On S23 ribosomal protein, this 66-residue minibinder covers a largely helical surface. It takes in a stretch near the target's N-terminus, a patch with two phenylalanines, and one face of the C-terminal helix, where nonpolar side chains lie between lysines.

Target sequence: MADVIRNYRDLKVWQAAMALAEAVYKASDSFPNSEIYGLTSQMRRASVSIASNIAEGFGRDSNGVFVQFLRVAQGSLKELETQILLACRVGVCPTENETELLRRCEEIGKMLRSLIRAVQAKQSSE

Starting binder sequence: MSDEELIELLKEIFGDLEAEVQLQYIDVLYRAGLFSYKEYEKLREAVYEAYEEDVKRNGKGKKVFR

In silico complex, binder last:
């Protein structure tokens, strides 16, 4: 099929980030009501931020600005990973949900890291 | 940086990604001004060649593009 990227919705990294956010909403749907303004809200916000910042960076004319948005996404991913681990440690998130969410985080982390590294490596070699 | 050096660098950086993702990244970065058109063409060619080598050697990878 055609390889032309027409908008951020075609990006595999964005699609994976959207799927992660969906999985976070589903997993946190069973969290106790005591977490509505705690882990539930925080995890959902972090997960949405990943996809949002990937999309925002895609629309930019500059690889420097693009990387800035990707770094925010990367930070949100690390925040979410921390929250997933904590949720399991305190008994809020079942182990099977933790495993799947972390697998998705690792996939996205590899994709973000590779893209940022490529920009940095080329710029620093020039 | 020589074309060969660039290709080897990106092989290291992108090597664990699916070929489709590698192609998307090359396209996106070209649009963002990171690569010349000549670099862009060579990078895409290198991804296709590496993908075909993987299929021959390991039976892995995605179907050959168009």
């Amino acid at each position: 099929m055609a390889d032309v990227i027409r908008n951020y919705r075609d990006l595999k990294v964005w699609q994976a980030a959207m799927a992660l956010a969906e999985a976070v909403y589903k997993a946190s749907d069973s969290f106790p009501n005591s977490e509505i303004y705690g882990l539930t809200s925080q995890m959902r916000r972090a997960s949405v931020s990943i996809a949002s910042n990937i999309a925002e960076g895609f629309g930019r004319d500059s690889n420097g600005v693009f990387v800035q948005f990707l770094r925010v996404a990367q930070g949100s991913l690390k925040e979410l990973e921390t929250q997933i681990l904590l949720a399991c440690r305190v008994g809020v998130c079942p182990t099977e949900n933790e495993t799947e969410l972390l697998r998705r985080c690792e996939e996205i982390g590899k994709m973000l890291r590779s893209l940022i590294r490529a920009v940095q490596a080329k710029q620093s070699s020039e | 940086m020589s074309d060969e050096e660039l290709i080897e660098l990106l092989k290291e950086i992108f090597g664990d990604l699916e070929a489709e993702v590698q192609l998307q990244y090359i396209d996106v970065l070209y649009r963002a001004g990171l690569f010349s058109y000549k670099e862009y063409e060579k990078l895409r060619e290198a991804v296709y060649e590496a993908y075909e080598e993987d299929v021959k050697r390991n039976g892995k990878g995605k179907k050959v593009f168009r």

All structures and outcomes here are computed predictions, and none comes from an experiment. Each mutant is built on and compared with the incumbent, the best design so far.

## Mutant 1: V21Y/E39R

V21Y/E39R comes out far behind the starting design in the prediction. Originally, binder Val21 rests against target Lys12, and binder Glu39 forms a salt bridge with target Lys122. The mutant cannot be placed reliably, so its contacts are unknown. Tyrosine may be too bulky, or arginine may repel the lysine.

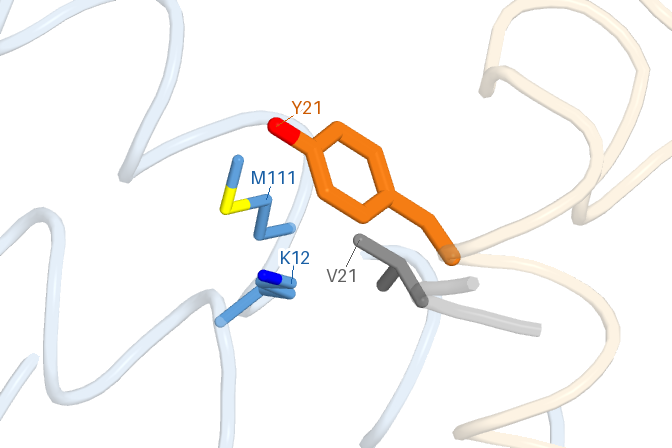
V21Y, with the old side chain in gray, the new one in orange, and target Lys12 and Met111 in blue. The close-ups each come from a single predicted structure, whose polar contacts are dashed; the text follows the consensus of the predictions, so the two can differ.

## Mutant 2: F14M/A32L

F14M/A32L is predicted to bind more tightly and becomes the incumbent. Binder Leu32 keeps alanine's contact with target Asn63 and also reaches target Phe66. In the binder's first helix, Met14 only grazes target Ser114 and Ala118, which phenylalanine lay against. Covering the target's aromatic ring plausibly helps, but neighboring contacts also rearrange, and either swap could be responsible.

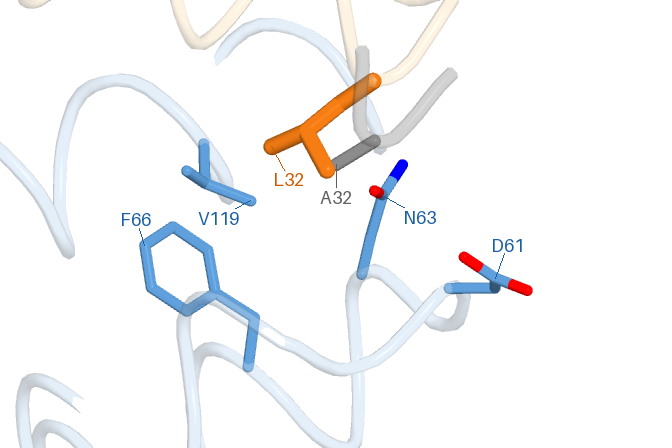
A32L beside target Asn63, Phe66 and Val119.

## Mutant 3: V28I/F35L

V28I/F35L is expected to enhance affinity, and both swaps carry forward. In the binder's second helix, Val28 touches only target Phe66, whereas isoleucine, one carbon larger, adds target Phe58 and Leu115. Binder position 35 meets target Lys122 either way. Fuller packing of the nonpolar patch is a likely explanation, though the swaps are not tested separately.

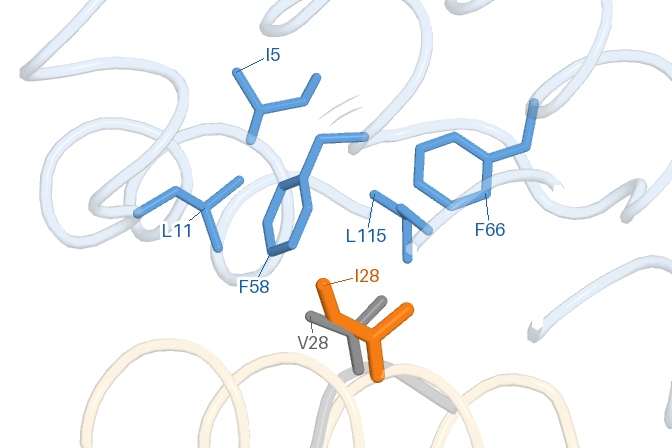
V28I among target Phe58, Phe66 and Leu115.

## Mutant 4: Q24K/I28V

Q24K/I28V is computed to be strongly unfavorable, and no dependable binding position emerges. The incumbent's Gln24 hydrogen-bonds to the backbone of target Asp10 and Lys12. Its amide can both donate and accept hydrogen bonds, while lysine only donates. Since earlier designs dock with valine at 28, Q24K is the likelier culprit.

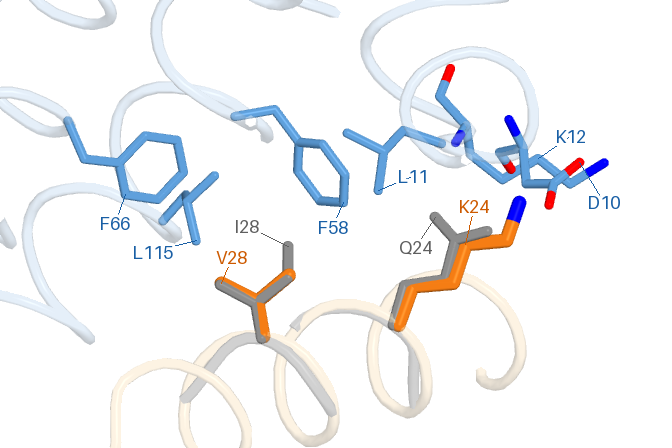
Q24K and I28V laid onto the earlier design's pose, near target Asp10, Lys12, Phe58 and Phe66.

## Mutant 5: R31A/E39I

R31A/E39I comes out ahead in the prediction and takes over as incumbent. The binder gives up Arg31's contact with target Phe58 and Glu39's salt bridge to target Lys122, and neither replacement touches the target consistently. Meanwhile, binder Leu6, Leu9 and Leu10 settle against the target's C-terminal helix. The first helix may be better seated, but the contacts at the swapped sites do not explain the gain.

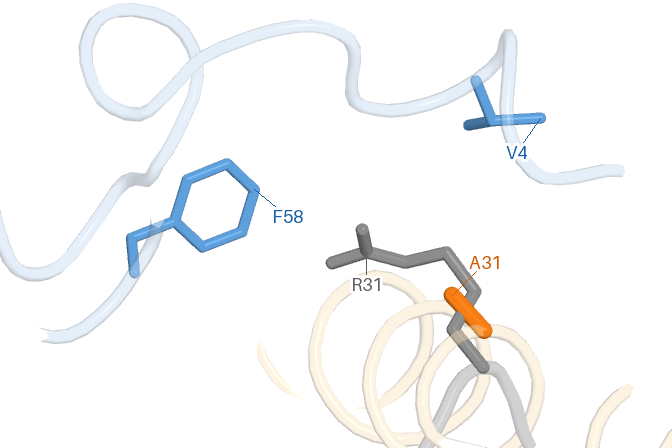
R31A near target Val4 and Phe58.

## Mutant 6: L17A/L32D

With L17A/L32D, the design is expected to be a much weaker binder, and its placement becomes uncertain. In the incumbent, the loop residue Leu17 lies on target Met111 and Ser114, and binder Leu32 on target Asn63 and Phe66. Alanine removes most of one nonpolar side chain, while aspartate would put a charge beside a phenyl ring. Either could be costly.

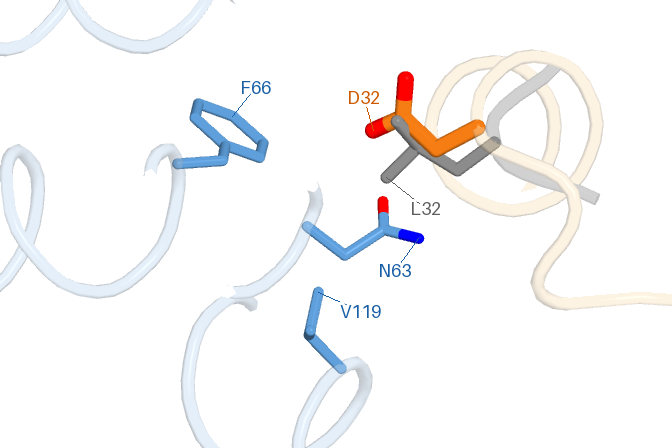
L32D with target Asn63, Phe66 and Val119.

## Mutant 7: Y25F/L32A

Y25F/L32A leaves predicted affinity about the same, so the incumbent stays. Binder Phe25 loses tyrosine's hydrogen bond to the backbone of target Met111, but its ring still covers that residue and target Leu115. Binder Ala32 merely brushes target Asn63. Apparently neither the hydroxyl nor the leucine is essential, which cautions against crediting A32L alone for mutant 2.

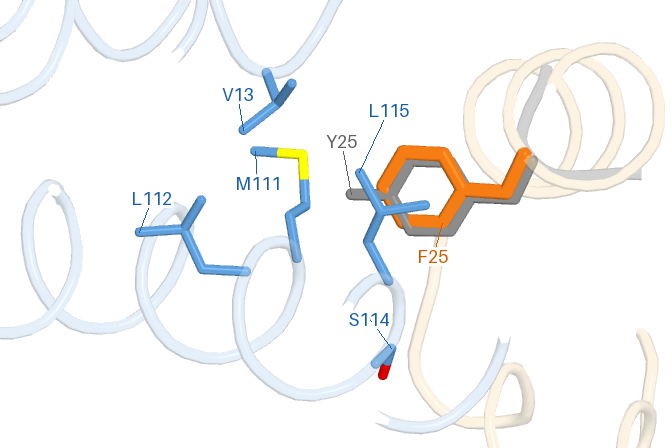
Y25F against target Met111, Ser114 and Leu115.

## Mutant 8: L29M/L32N

The prediction puts L29M/L32N roughly level with the incumbent, and it is not kept. Binder Met29 retains leucine's contact with target Ala118 but loses target Val119. Binder Asn32 exchanges nonpolar packing for hydrogen bonds with target Asn63, which may make up the difference.

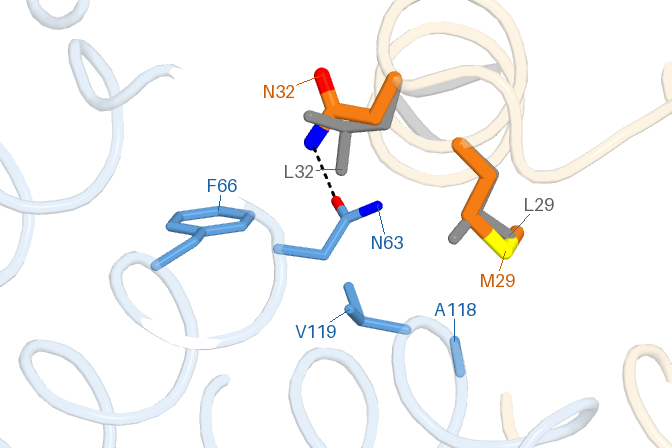
L29M and L32N beside target Asn63, Phe66, Ala118 and Val119.

## Mutant 9: Q24D/D27K

Q24D/D27K is expected to reduce affinity. Binder Asp24, shorter than glutamine, still bonds to the backbone of target Lys12 but loses target Asp10, Ile5 and Leu11. Binder position 27, previously at the fringe, gains a salt bridge to target Asp3. That new charge pair seems insufficient to replace glutamine's close fit.

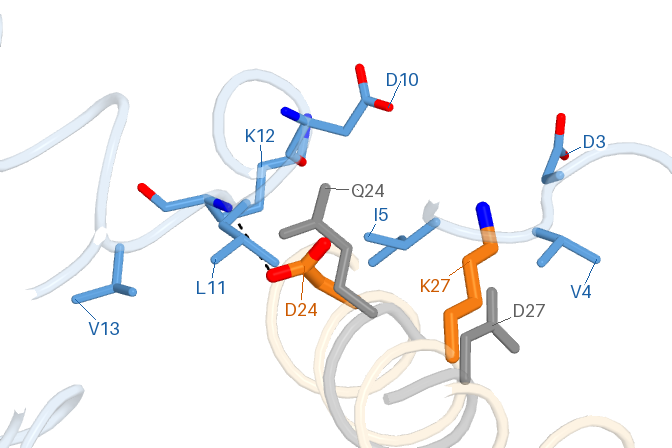
Q24D and D27K near target Asp3, Ile5, Asp10 and Lys12.

## Mutant 10: L9M/L34H

L9M/L34H is predicted to bind more weakly. Binder position 9 touches target Ala121 before and after. In the loop following the binder's second helix, His34 gains a hydrogen bond to target Asn63, but the backbone hydrogen bond to target Lys122 disappears. A polar ring may sit less comfortably than leucine beside target Val119.

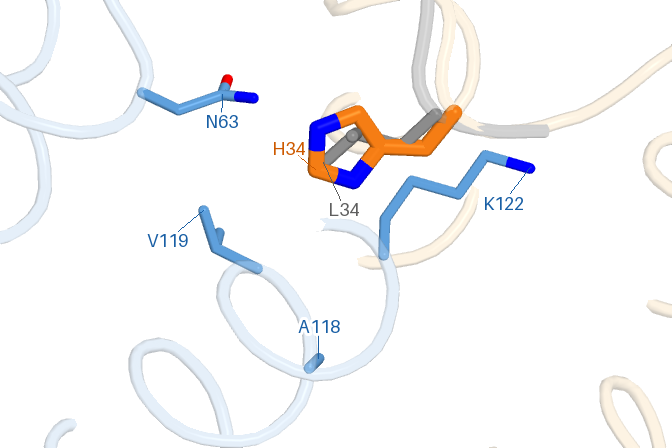
L34H among target Asn63, Val119 and Lys122.

## Mutant 11: I13N/Y37T

The pair I13N/Y37T is computed to be unfavorable. Binder Ile13 nestles against target Ser114, Arg117 and Ala118. Asparagine adds a hydrogen bond to the serine's backbone but loses the alanine, perhaps too little return for stripping water from an amide. Binder position 37 has no lasting target contact in either form, though it could affect the fold.

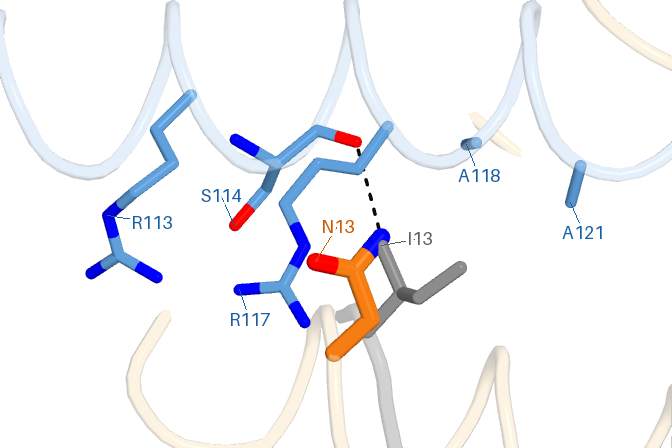
I13N facing target Ser114, Arg117 and Ala118.

## Mutant 12: L6G/V21L

L6G/V21L falls far behind in the prediction, and the binder shifts on the target. Binder Gly6 loses leucine's contact with target Lys122, and glycine tends to destabilize helices. Binder Leu21 touches target Lys12 and Met111 as valine does, but its extra bulk might contribute to the displacement.

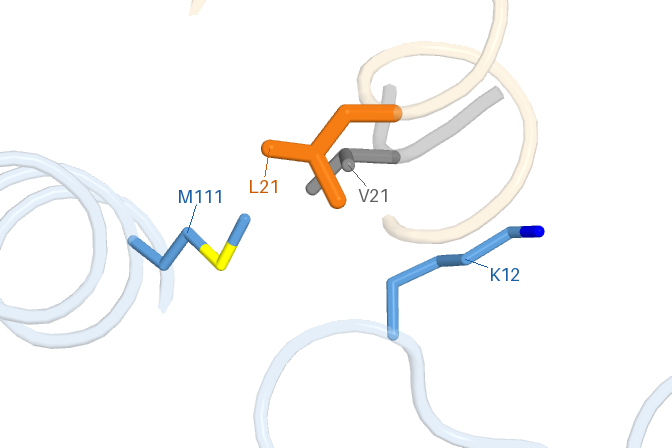
V21L beside target Lys12 and Met111.

## Mutant 13: Y25F/L29F

Weaker binding is predicted for Y25F/L29F. Binder Phe25 keeps its packing without the hydrogen bond to target Met111, while binder Phe29 holds target Ala118 but loses target Val119. Because Y25F is tolerated in mutant 7, suspicion falls on the rigid ring at 29.

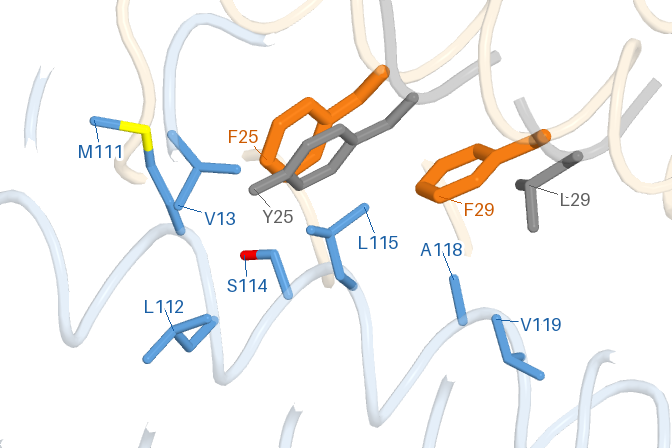
Y25F and L29F along target Met111, Leu115, Ala118 and Val119.

## Mutant 14: L17Y/D27F

L17Y/D27F is expected to reduce affinity sharply. Locally it looks attractive: binder Tyr17 adds hydrogen bonds to target Lys110, Met111 and Ser114, and binder Phe27 covers target Val4 and Ile5, which aspartate only skims. However, binder Ile13, Gln24 and Tyr25 each lose an interaction. The larger rings may make their contacts by disturbing better ones.

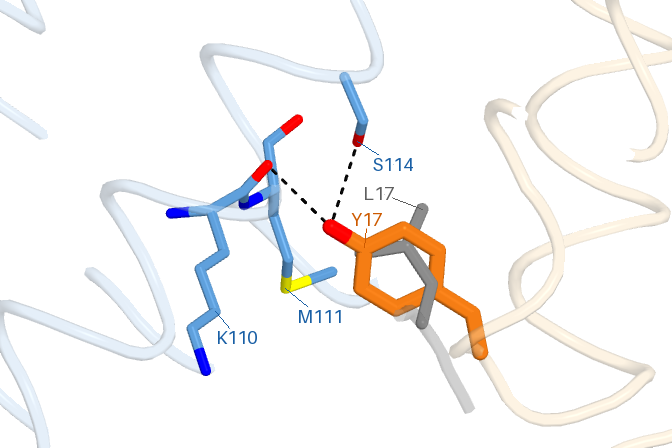
L17Y with target Lys110, Met111 and Ser114.

## Mutant 15: L32G/L34F

A much weaker binder is expected from L32G/L34F. Binder Gly32 lets go of target Asn63 and Phe66. Binder Phe34 leans only on target Lys122, without the former backbone hydrogen bond or the contacts with target Asn63 and Val119. As alanine is tolerated at 32, glycine's flexibility or a poorly fitting ring at 34 may matter more than the missing leucine at 32.

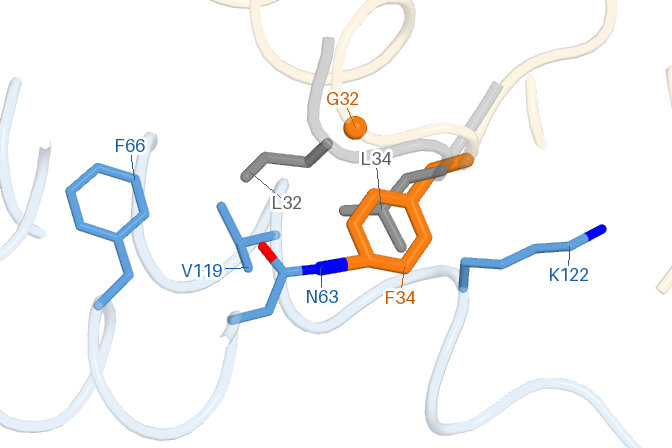
L32G and L34F near target Asn63, Phe66, Val119 and Lys122.

## Mutant 16: L6R/L17F

L6R/L17F comes out behind in the prediction. Binder Arg6 still touches target Lys122, but brings a positive charge toward it. Binder Phe17 adds target Lys110 to leucine's contacts, while binder Ile28 slips off target Phe58. Charge repulsion and crowding at the loop are both plausible.

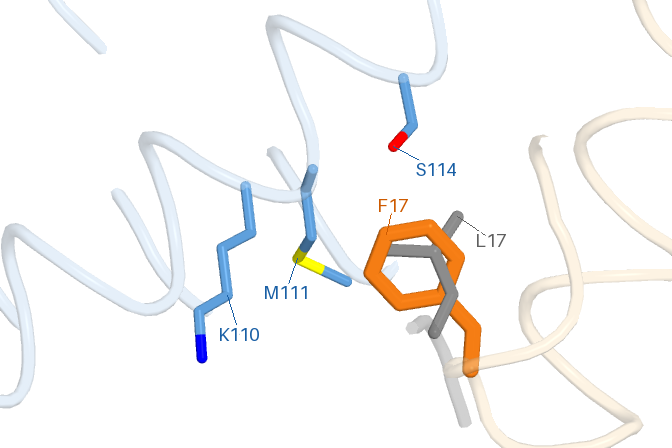
L17F against target Lys110, Met111 and Ser114.

## Mutant 17: L17F/E20Y

L17F/E20Y is predicted to bind far more weakly. Binder Phe17 makes the same contacts as in mutant 16. Binder Tyr20 still lies against target Lys12 but cannot form glutamate's salt bridge. The larger drop here suggests that this charge pair matters, although E20Y is never tried alone.

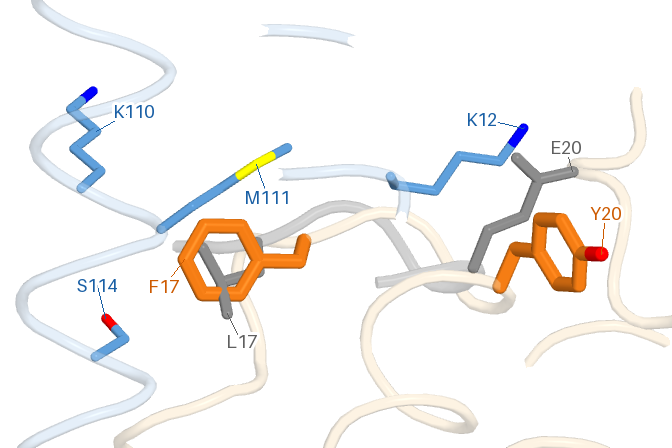
L17F and E20Y beside target Lys12, Lys110, Met111 and Ser114.

## What the predictions favor

The best design overall is mutant 5, which carries F14M/V28I/R31A/A32L/F35L/E39I. It is predicted to bind far more tightly than the start, with a confidently modelled interface.

Final binder sequence: MSDEELIELLKEIMGDLEAEVQLQYIDILYALGLLSYKIYEKLREAVYEAYEEDVKRNGKGKKVFR

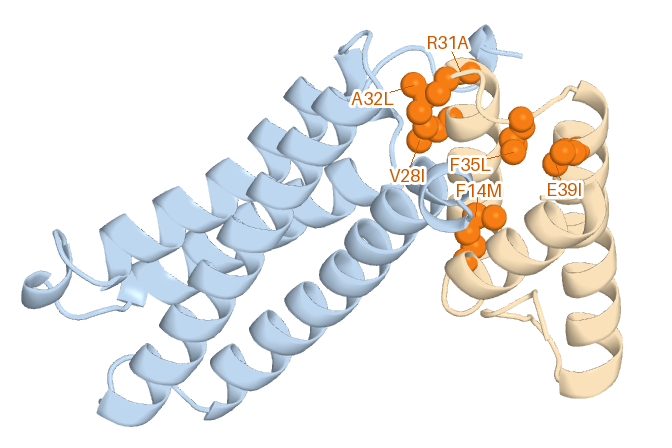
The final complex, with the target in pale blue, the binder in pale orange and side chains that differ from the start as orange spheres.

Because the swaps come in pairs, preferences at single positions are inferences. Around target Asp10 and Lys12, the predictions favor precise polar contacts: binder Gln24 for the backbone and binder Glu20 for the lysine's charge, with a compact valine at 21.

Elsewhere they favor mostly medium-sized nonpolar side chains. Binder Ile28 covers the target's two phenylalanines, while binder Ile13, the ring at 25 and leucines 6, 9, 10, 17, 29 and 34 line the target's C-terminal helix. Binder position 32 accepts leucine, alanine or asparagine, and positions 31 and 39 need no target contact.

The predictions argue against rings at binder positions 17, 21, 29 and 34, a charge at 24, aspartate at 32, asparagine at 13, and glycine in the contacting helices. Added hydrogen bonds or salt bridges bring no predicted gain here when established contacts are lost along the way.